The surface this nanobody covered had two parts: a helical stretch rich in aromatic side chains, and an adjoining patch of beta strands offering hydrophobic side chains and backbone hydrogen bonds. The target was a NIPSNAP domain-containing protein from Chloroflexota. Every structure and every verdict on binding here came from computation, not experiment.

Target sequence: MIVERLVFTAKFGQGDTVVTAFKEWQERFNARFGLSARLLVDVTGPMFTVVVENEYRDMAHMAEVGARERAFFAEPEFQQWFARWSNAVEQGARELYEVVA

Starting nanobody (VHH): QVQLQESGGGLVQAGDSLRLSCAASGRTFSIFTLGWFRQAPGKEREFVAGIVVEDDSTHYADFVKGRFTISRDNVKNTVYLQMNSLKPEDTAVYYCAAFVFREDGGDLFPGIYWGQGTQVTVSS

The predicted pose of the binder on its target:
């Protein structure tokens, strides 16, 4: 099992913007891609941190989902969604983990 | 850190064709989608066409009705909009947009970058 963590640092005071956008993604698009994500925010540590965690069976499953997502990138629905939060992020990182226990 | 420069706009008559170009520079490897938008006087900016960098898949607004074609040249980092059978209703400032999400490795810098726009005017 692979866990993907997208770790975003939101601009000062804009953490809620990022959280709201990813809640919307889960509500509107998860069934389309067969995804379920956990959405986390900082309790301690760097302020305005938003983490999106996705689970995949393996790397092949992750690649398959990625291909379906990329086919959606040209669509106005995706572009409107992306526009709502992308400017609220200062930086981020993508981390991949293998579940061993 | 993407810069976009549009060109190819101008004054034409109804039924004419124009080809818009948009040259991308800077961190162009971070772009995952390129698109064209337009804004007529007194109206909201609206989507015209988009192309996905990885596989060149395309999407068009309904009003295009097969008249416009988006394409790109990977070598020149340039996206094009071929506009045929132009109508007075197509009069607008046309903007190129670059959608950026992932740099190389694991770094994420999501954003949308816009060109300055190019005027297209279609007279009857």
């Amino acid at each position: 099992m692979i866990v993907e963590r997208l770790v975003f640092t939101a601009k000062f005071g804009q953490g809620d913007t990022v959280v709201t956008a990813f809640k919307e993604w889960q509500e509107r698009f998860n069934a389309r891609f067969g995804l379920s994500a956990r959405l986390l925010v900082d309790v301690t540590g760097p302020m305005f941190t938003v983490v999106v965690e996705n689970e995949y069976r393996d790397m092949a499953h992750m690649a398959e989902v990625g291909a379906r997502e990329r086919a959606f990138f040209a669509e106005p629905e995706f572009q409107q969604w992306f526009a709502r939060w992308s400017n609220a992020v200062e930086q981020g990182a993508r981390e991949l983990y293998e579940v061993v226990a | 850190q993407v810069q976009l420069q549009e060109s190819g706009g101008g004054l034409v008559q109804a039924g004419d064709s124009l080809r818009l170009s948009c040259a991308a520079s800077g961190r162009t490897f971070s772009i995952f989608t390129l698109g064209w938008f337009r804004q007529a006087p007194g109206k909201e900016r609206e989507f015209v066409a988009g192309i996905v960098v990885e596989d060149d898949s395309t999407h068009y607004a309904d009003f295009v009705k097969g008249r416009f074609t988006i394409s790109r040249d990977n070598v020149k980092n340039t996206v094009y909009l071929q506009m045929n059978s132009l109508k007075p209703e197509d009069t607008a400032v046309y903007y190129c947009a670059a959608f950026v999400f992932r740099e190389d490795g694991g770094d994420l810098f999501p954003g949308i970058y816009w060109g300055q726009g190019t005027q297209v005017t279609v007279s009857s």

Residues were numbered sequentially along each chain, without an antibody numbering scheme. At the start, the binder's CDR2 lay against the target between Arg70 and Pro76, while CDR3 ran from the helical face around target Phe82 onto the strands. Each candidate was made from, and compared with, the best design so far, called the reference.

## Candidate 1: p.Leu108Ile

The CDR3 mutation p.Leu108Ile came out behind in the prediction. Leucine had rested against target Leu6, Phe8, Gly92, Ala93 and Arg94. Isoleucine kept the backbone hydrogen bond to Gly92 but lost Leu6 and Arg94, and binder Phe101 lost target Phe8 and Trp85. Branching closer to the backbone probably fitted this strand surface less well.

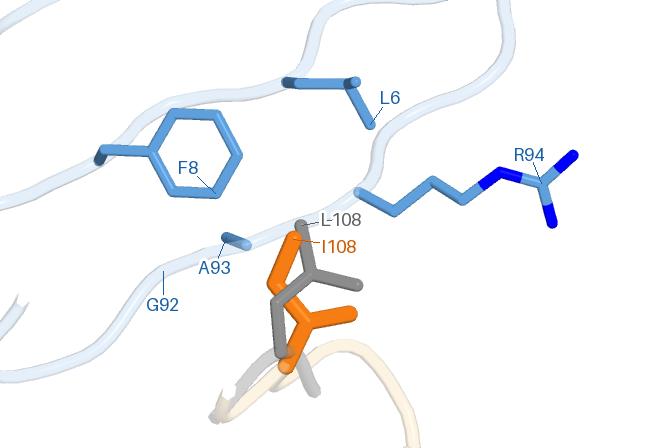
Binder p.Leu108Ile, with the old side chain in gray, the new one in orange, and target Leu6, Phe8, Gly92, Ala93 and Arg94 in blue. Here and below, any dashes link polar atoms that lie close in one sampled model; some don't hold up in repeat predictions, and the text doesn't count them.

## Candidate 2: p.Gly50Ile and p.Phe109Ala

Pairing p.Gly50Ile in CDR2 with p.Phe109Ala in CDR3 put the design behind the reference. Isoleucine reached target Ala74 and Gln79, where glycine had only grazed Ala74. However, alanine gave up phenylalanine's contact with target Gln91, and binder His59 lost target Glu75. Either mutation could have been responsible.

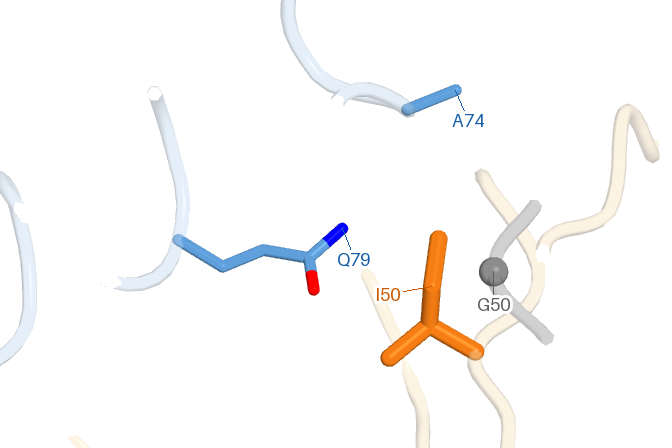
Binder p.Gly50Ile beside target Ala74 and Gln79.

## Candidate 3: p.Phe109Leu

On its own, p.Phe109Leu fell behind in the prediction. The aromatic ring had leaned on target Gln91, whereas leucine only brushed Val89, Glu90 and Gln91. Hydrophobicity alone was apparently not enough, and the ring's broad face may have mattered.

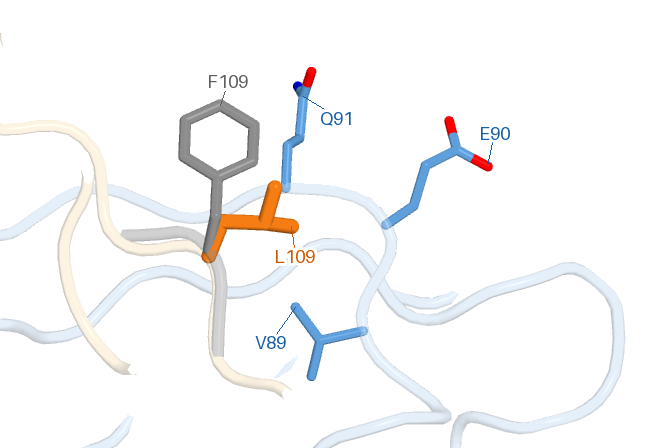
Binder p.Phe109Leu near target Val89, Glu90 and Gln91.

## Candidate 4: p.Leu108Tyr

With p.Leu108Tyr, the design came out far behind. No reliable placement on the target emerged, so there were no new contacts to inspect. Leucine had fitted between target Leu6, Phe8 and the Gly92 to Arg94 strand, and a long, rigid ring with a polar tip was plausibly too much for that space.

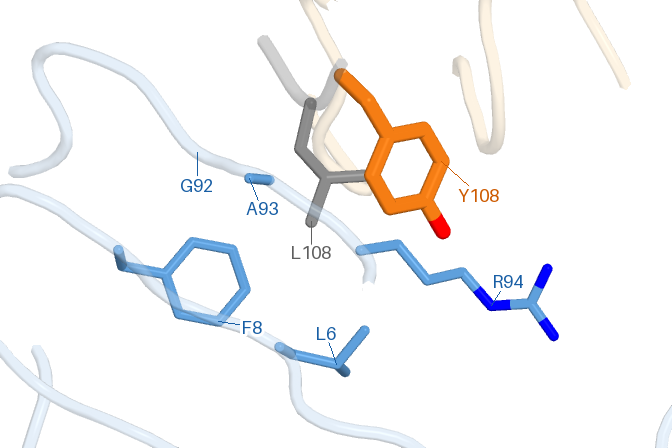
Binder p.Leu108Tyr with target Leu6, Phe8 and Gly92 to Arg94.

## Candidate 5: p.Glu54Val and p.Pro110Arg

The combination of p.Glu54Val in CDR2 and p.Pro110Arg in CDR3 landed far behind, without a trustworthy model of the complex. Valine could not reproduce glutamate's salt bridge to target Arg70. Arginine put a long, charged chain where proline had nestled among target Phe82, Trp85, Ser86 and Val89. Both were plausible liabilities, but they were not separated.

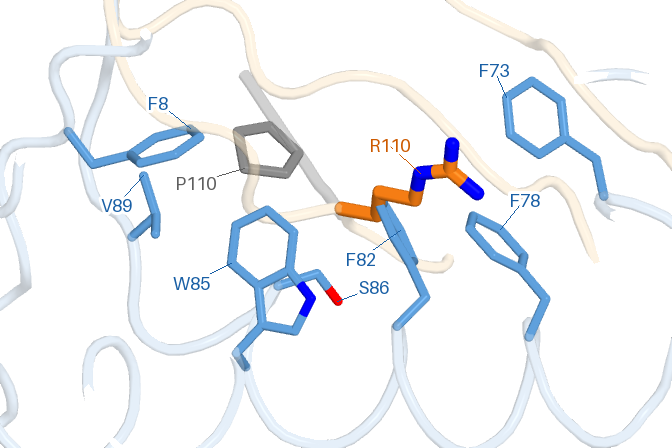
Binder p.Pro110Arg, overlaid on the reference pose, among target residues including Phe82, Trp85, Ser86 and Val89.

## Candidate 6: p.Thr33Phe and p.Phe99Ile

Introducing p.Thr33Phe in CDR1 with p.Phe99Ile in CDR3 left the candidate far behind, its position on the target uncertain. Threonine had only skimmed target Phe73, Ala74 and Gln79, while binder Phe99 had lain against Gln79 and Phe82. Crowding at the first site or loss of aromatic contact at the second could have explained it.

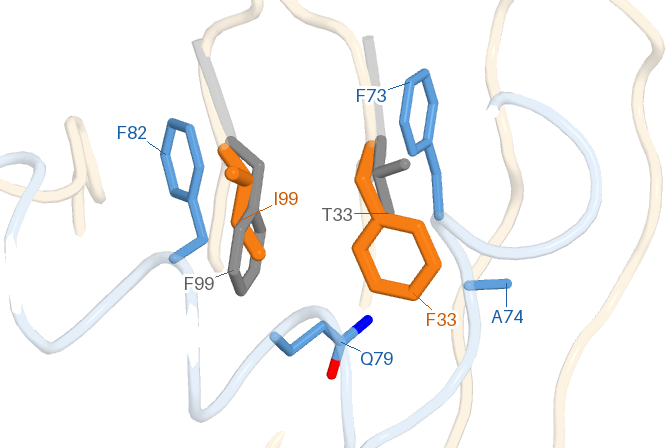
Binder p.Thr33Phe and p.Phe99Ile, overlaid on the reference pose, with target Phe73, Ala74, Gln79 and Phe82.

## Candidate 7: p.Gly111Glu

The mutation p.Gly111Glu in CDR3 finished behind the reference. Like glycine, glutamate made only marginal contact with target Phe82 and Ser86. The differences lay elsewhere: binder Phe109 gained target Glu90, but binder Leu108 lost Leu6 and Phe8, and binder Phe101 lost Phe8 too. Glycine may have allowed a loop shape that kept those hydrophobic side chains seated.

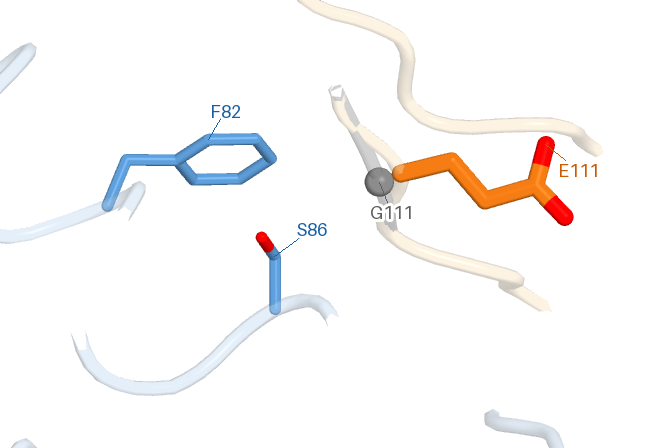
Binder p.Gly111Glu next to target Phe82 and Ser86.

## Candidate 8: p.Thr33Phe and p.Gly111Arg

Together, p.Thr33Phe and p.Gly111Arg came out far behind and gave no dependable binding mode. Each put a bulky side chain in place of a small residue at the fringe of the target's helical face. Both candidates carrying binder Phe33 had now fared very poorly, which cast suspicion on it without isolating it.

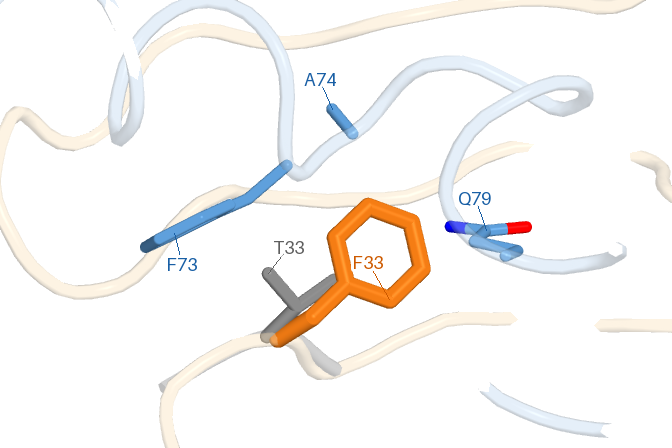
Binder p.Thr33Phe, overlaid on the reference pose, near target Phe73, Ala74 and Gln79.

## Candidate 9: p.Val52Ser and p.Phe99Leu

The pair p.Val52Ser in CDR2 and p.Phe99Leu in CDR3 came out about level and was not kept. Serine surrendered most of valine's contact with target Phe73 and Ala74, while leucine preserved the contacts with Gln79 and Phe82. Gains elsewhere, such as binder Phe47 meeting target Gln80, may have offset losses at binder Glu54 and Phe101. In this pairing, at least, position 99 did not need a ring.

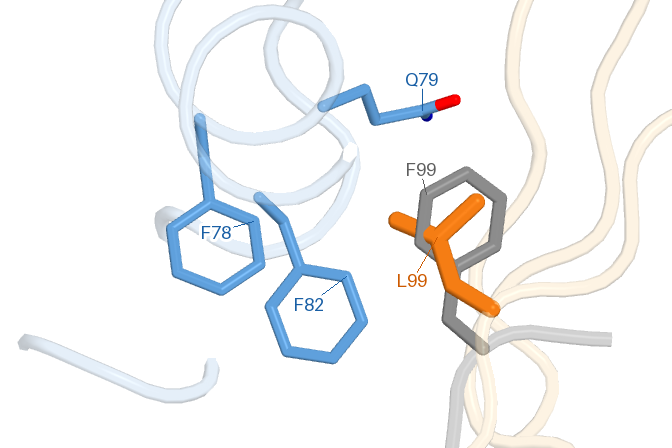
Binder p.Phe99Leu with target Phe78, Gln79 and Phe82.

## Candidate 10: p.Leu108Val and p.Phe109Gly

Shortening two neighbors through p.Leu108Val and p.Phe109Gly set the design far behind, and the complex could not be modelled with confidence. The original side chains had covered target Leu6, Phe8 and Gln91 to Arg94, so trimming both probably removed much of CDR3's support on the strands.

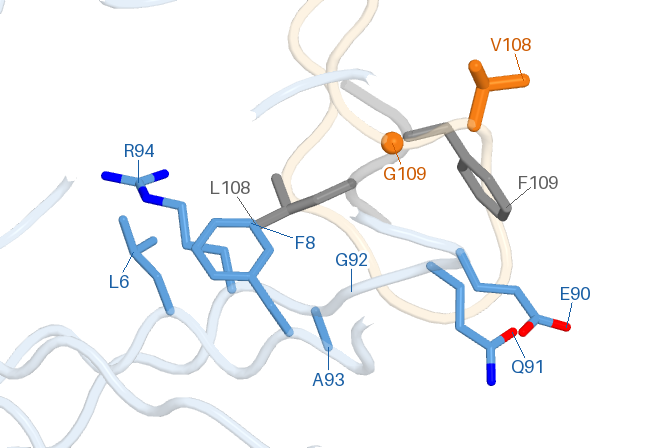
Binder p.Leu108Val and p.Phe109Gly, overlaid on the reference pose, with target Leu6, Phe8 and Glu90 to Arg94.

## Candidate 11: p.Pro110Ala

The single mutation p.Pro110Ala dropped far behind in the prediction, leaving no credible placement. Proline had contacted target Phe82, Trp85, Ser86 and Val89. Its ring both offers a nonpolar surface to aromatic side chains and restricts the backbone, and alanine likely fell short in one or both roles.

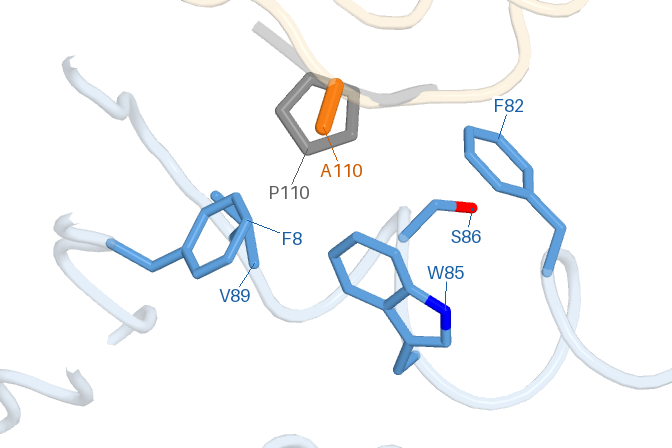
Binder p.Pro110Ala with target Phe8, Phe82, Trp85, Ser86 and Val89.

## Candidate 12: p.Gly50Glu and p.Asp107Glu

Combining p.Gly50Glu with the CDR3 mutation p.Asp107Glu placed the candidate far behind, with its docking unresolved. Glycine had scarcely met target Ala74, and aspartate had scarcely met target Gly92, so the old contacts did not explain this. Burying a charge at binder position 50 was one possible cause.

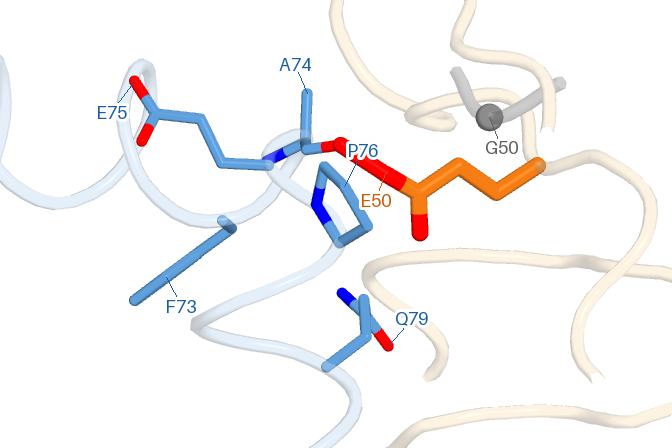
Binder p.Gly50Glu facing target Phe73 to Pro76 and Gln79.

## Candidate 13: p.Leu108Ile and p.Gly111Ala

When p.Leu108Ile was joined by p.Gly111Ala, the design came out far behind and lacked a convincing bound structure. The isoleucine alone had done less harm in candidate 1. That suggested even a methyl group at binder position 111 added a cost, perhaps by restricting the loop as it crossed target Phe82 and Ser86.

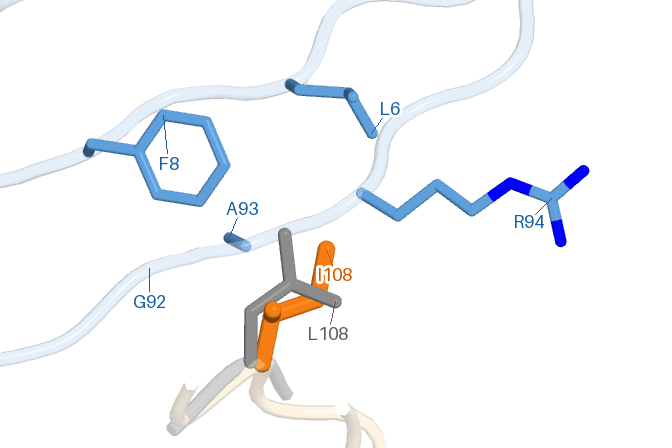
Binder p.Leu108Ile beside target Leu6, Phe8 and Gly92 to Arg94.

## Candidate 14: p.Phe109Gly

By itself, p.Phe109Gly trailed far behind the reference, and no reliable complex was predicted. Glycine removed the side chain that had met target Gln91 and also freed the backbone. Since leucine here had cost less, bulk at this position may have helped organize CDR3 as well as contact the target.

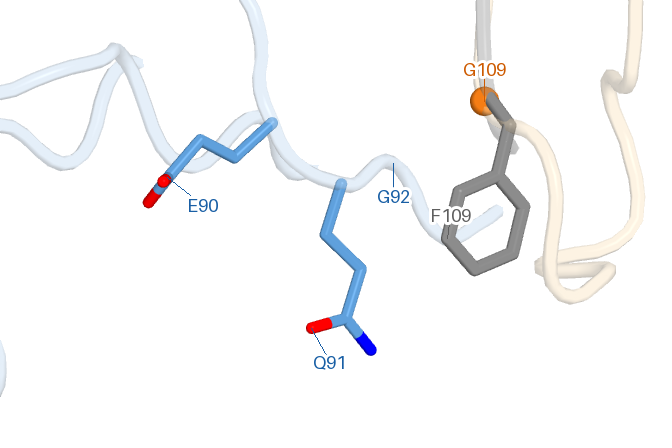
Binder p.Phe109Gly near target Glu90, Gln91 and Gly92.

## Candidate 15: p.Val52Leu and p.Glu54Met

The CDR2 mutations p.Val52Leu and p.Glu54Met ended up behind in the prediction. Despite its size, leucine made less contact with target Phe73 and Ala74 than valine had. Methionine still lay along target Arg70 but could not form the salt bridge. Binder Phe101 and Phe109 also lost contacts, so the setback could not be assigned to one change.

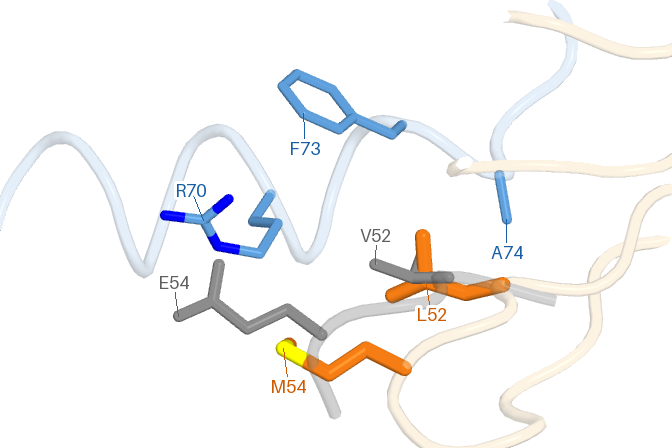
Binder p.Val52Leu and p.Glu54Met with target Arg70, Phe73 and Ala74.

## Candidate 16: p.Gly106Met

The CDR3 mutation p.Gly106Met came out ahead in the prediction and became the new reference. Glycine's backbone hydrogen bond to target Arg94 disappeared, and methionine only grazed Ala93 and Arg94, so the local contacts did not explain the gain.

The nanobody as a whole shifted, however. Binder Thr33 gained a hydrogen bond to target Gln79, and framework Phe37 settled against target Gln79 and Ala83. In exchange, binder Phe32 left target Phe78 and Phe82, and binder Val52 left target Phe73. Replacing the flexible glycine may have reshaped CDR3 and favored this different seating.

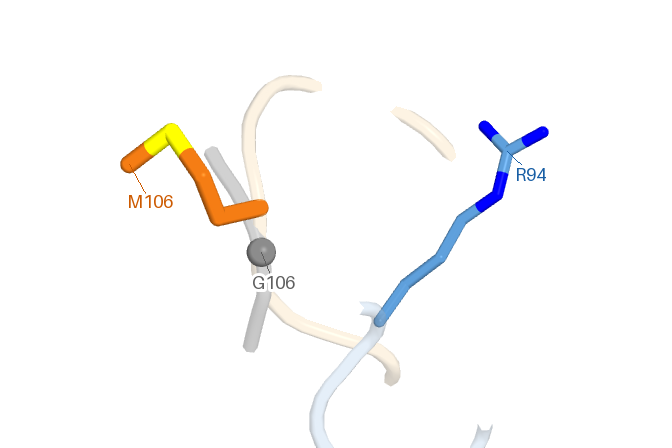
Binder p.Gly106Met beside target Arg94.

## Candidate 17: p.Pro110Tyr

Added to the Met106 reference, p.Pro110Tyr finished roughly even and was not carried forward. In the shifted arrangement, proline's only firm partner was target Phe82. Tyrosine kept that and reached target Phe73, as did binder Phe99, but the extra aromatic contact brought no predicted advantage. Because both the reference and the substitute differed from candidate 11, either could have accounted for this tolerance.

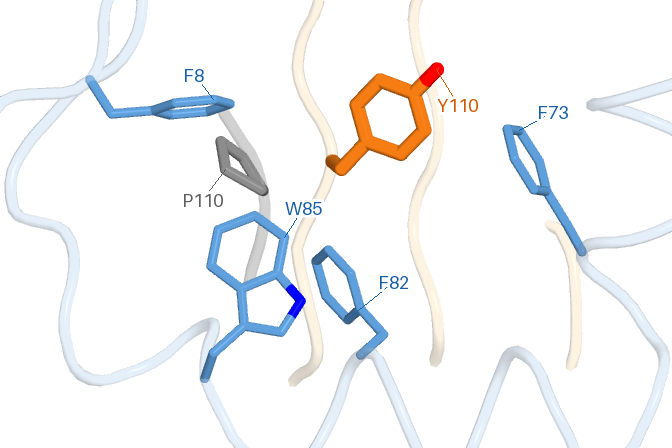
Binder p.Pro110Tyr among target Phe8, Phe73, Phe82 and Trp85.

## Candidate 18: p.Leu108Ser and p.Ile112Leu

With p.Leu108Ser and p.Ile112Leu, both in CDR3, the design moved ahead of the reference, and both were kept. By then binder Leu108 rested only against target Arg94, and serine replaced that contact with a hydrogen bond. Leucine at binder position 112 met target Phe82 and Ala83, just as isoleucine had. A small polar group plausibly suited the arginine better, though neither mutation was tested alone.

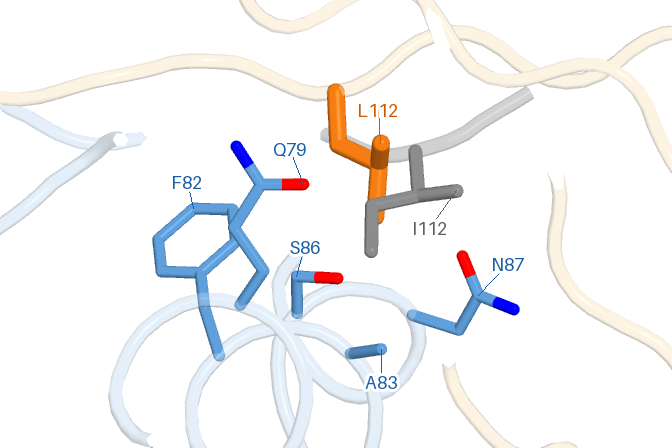
Binder p.Ile112Leu with target Gln79, Phe82, Ala83, Ser86 and Asn87.

## The resulting design

Candidate 18 was the best overall, carrying p.Gly106Met, p.Leu108Ser and p.Ile112Leu. It came out far ahead of the starting nanobody in the prediction, with an interface modelled at moderate confidence.

Final nanobody: QVQLQESGGGLVQAGDSLRLSCAASGRTFSIFTLGWFRQAPGKEREFVAGIVVEDDSTHYADFVKGRFTISRDNVKNTVYLQMNSLKPEDTAVYYCAAFVFREDGMDSFPGLYWGQGTQVTVSS

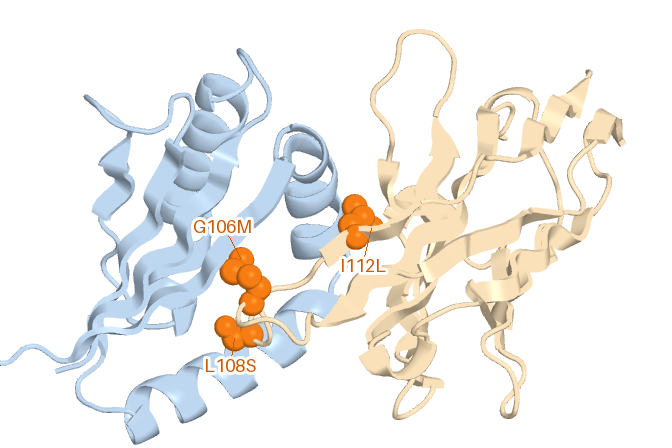
The whole final complex, with the target in pale blue, the binder in pale orange and the side chains that differ from the start as orange spheres.

## What the predictions favored

On the helical face, the predictions favored broad hydrophobic cover with a few polar links. In the final model, binder Phe99, Phe109 and Leu112 gathered around target Phe82, while binder Phe32, Phe101 and Pro110 met target Phe73. Framework Phe37, Phe47 and Trp114 extended the cover over target Pro76, Gln79 and Ala83, and the small binder Thr33 hydrogen bonded to Gln79.

On the strands, they favored a hydrophobic side chain against target Leu6 and Phe8. Binder Leu108 supplied it at first. By the end, binder Phe109 had taken over and also reached target Phe22, while binder Met106 lay across target Phe8 and Gly92 to Arg94. Target Arg94 then had polar partners, a salt bridge from binder Asp107 and a hydrogen bond from Ser108. What suited position 108 therefore seemed to depend on how the loop sat.

In the starting arrangement, the predictions disfavored shrinking binder Phe109, exchanging Leu108 for isoleucine or tyrosine, cutting Pro110 to alanine and adding a side chain at Gly111. Bulk at binder positions 33 and 50 and removal of the Glu54 charge also fell behind, though only ever alongside other mutations. Those cautions all came from before the shift, and would need checking again in the final pose.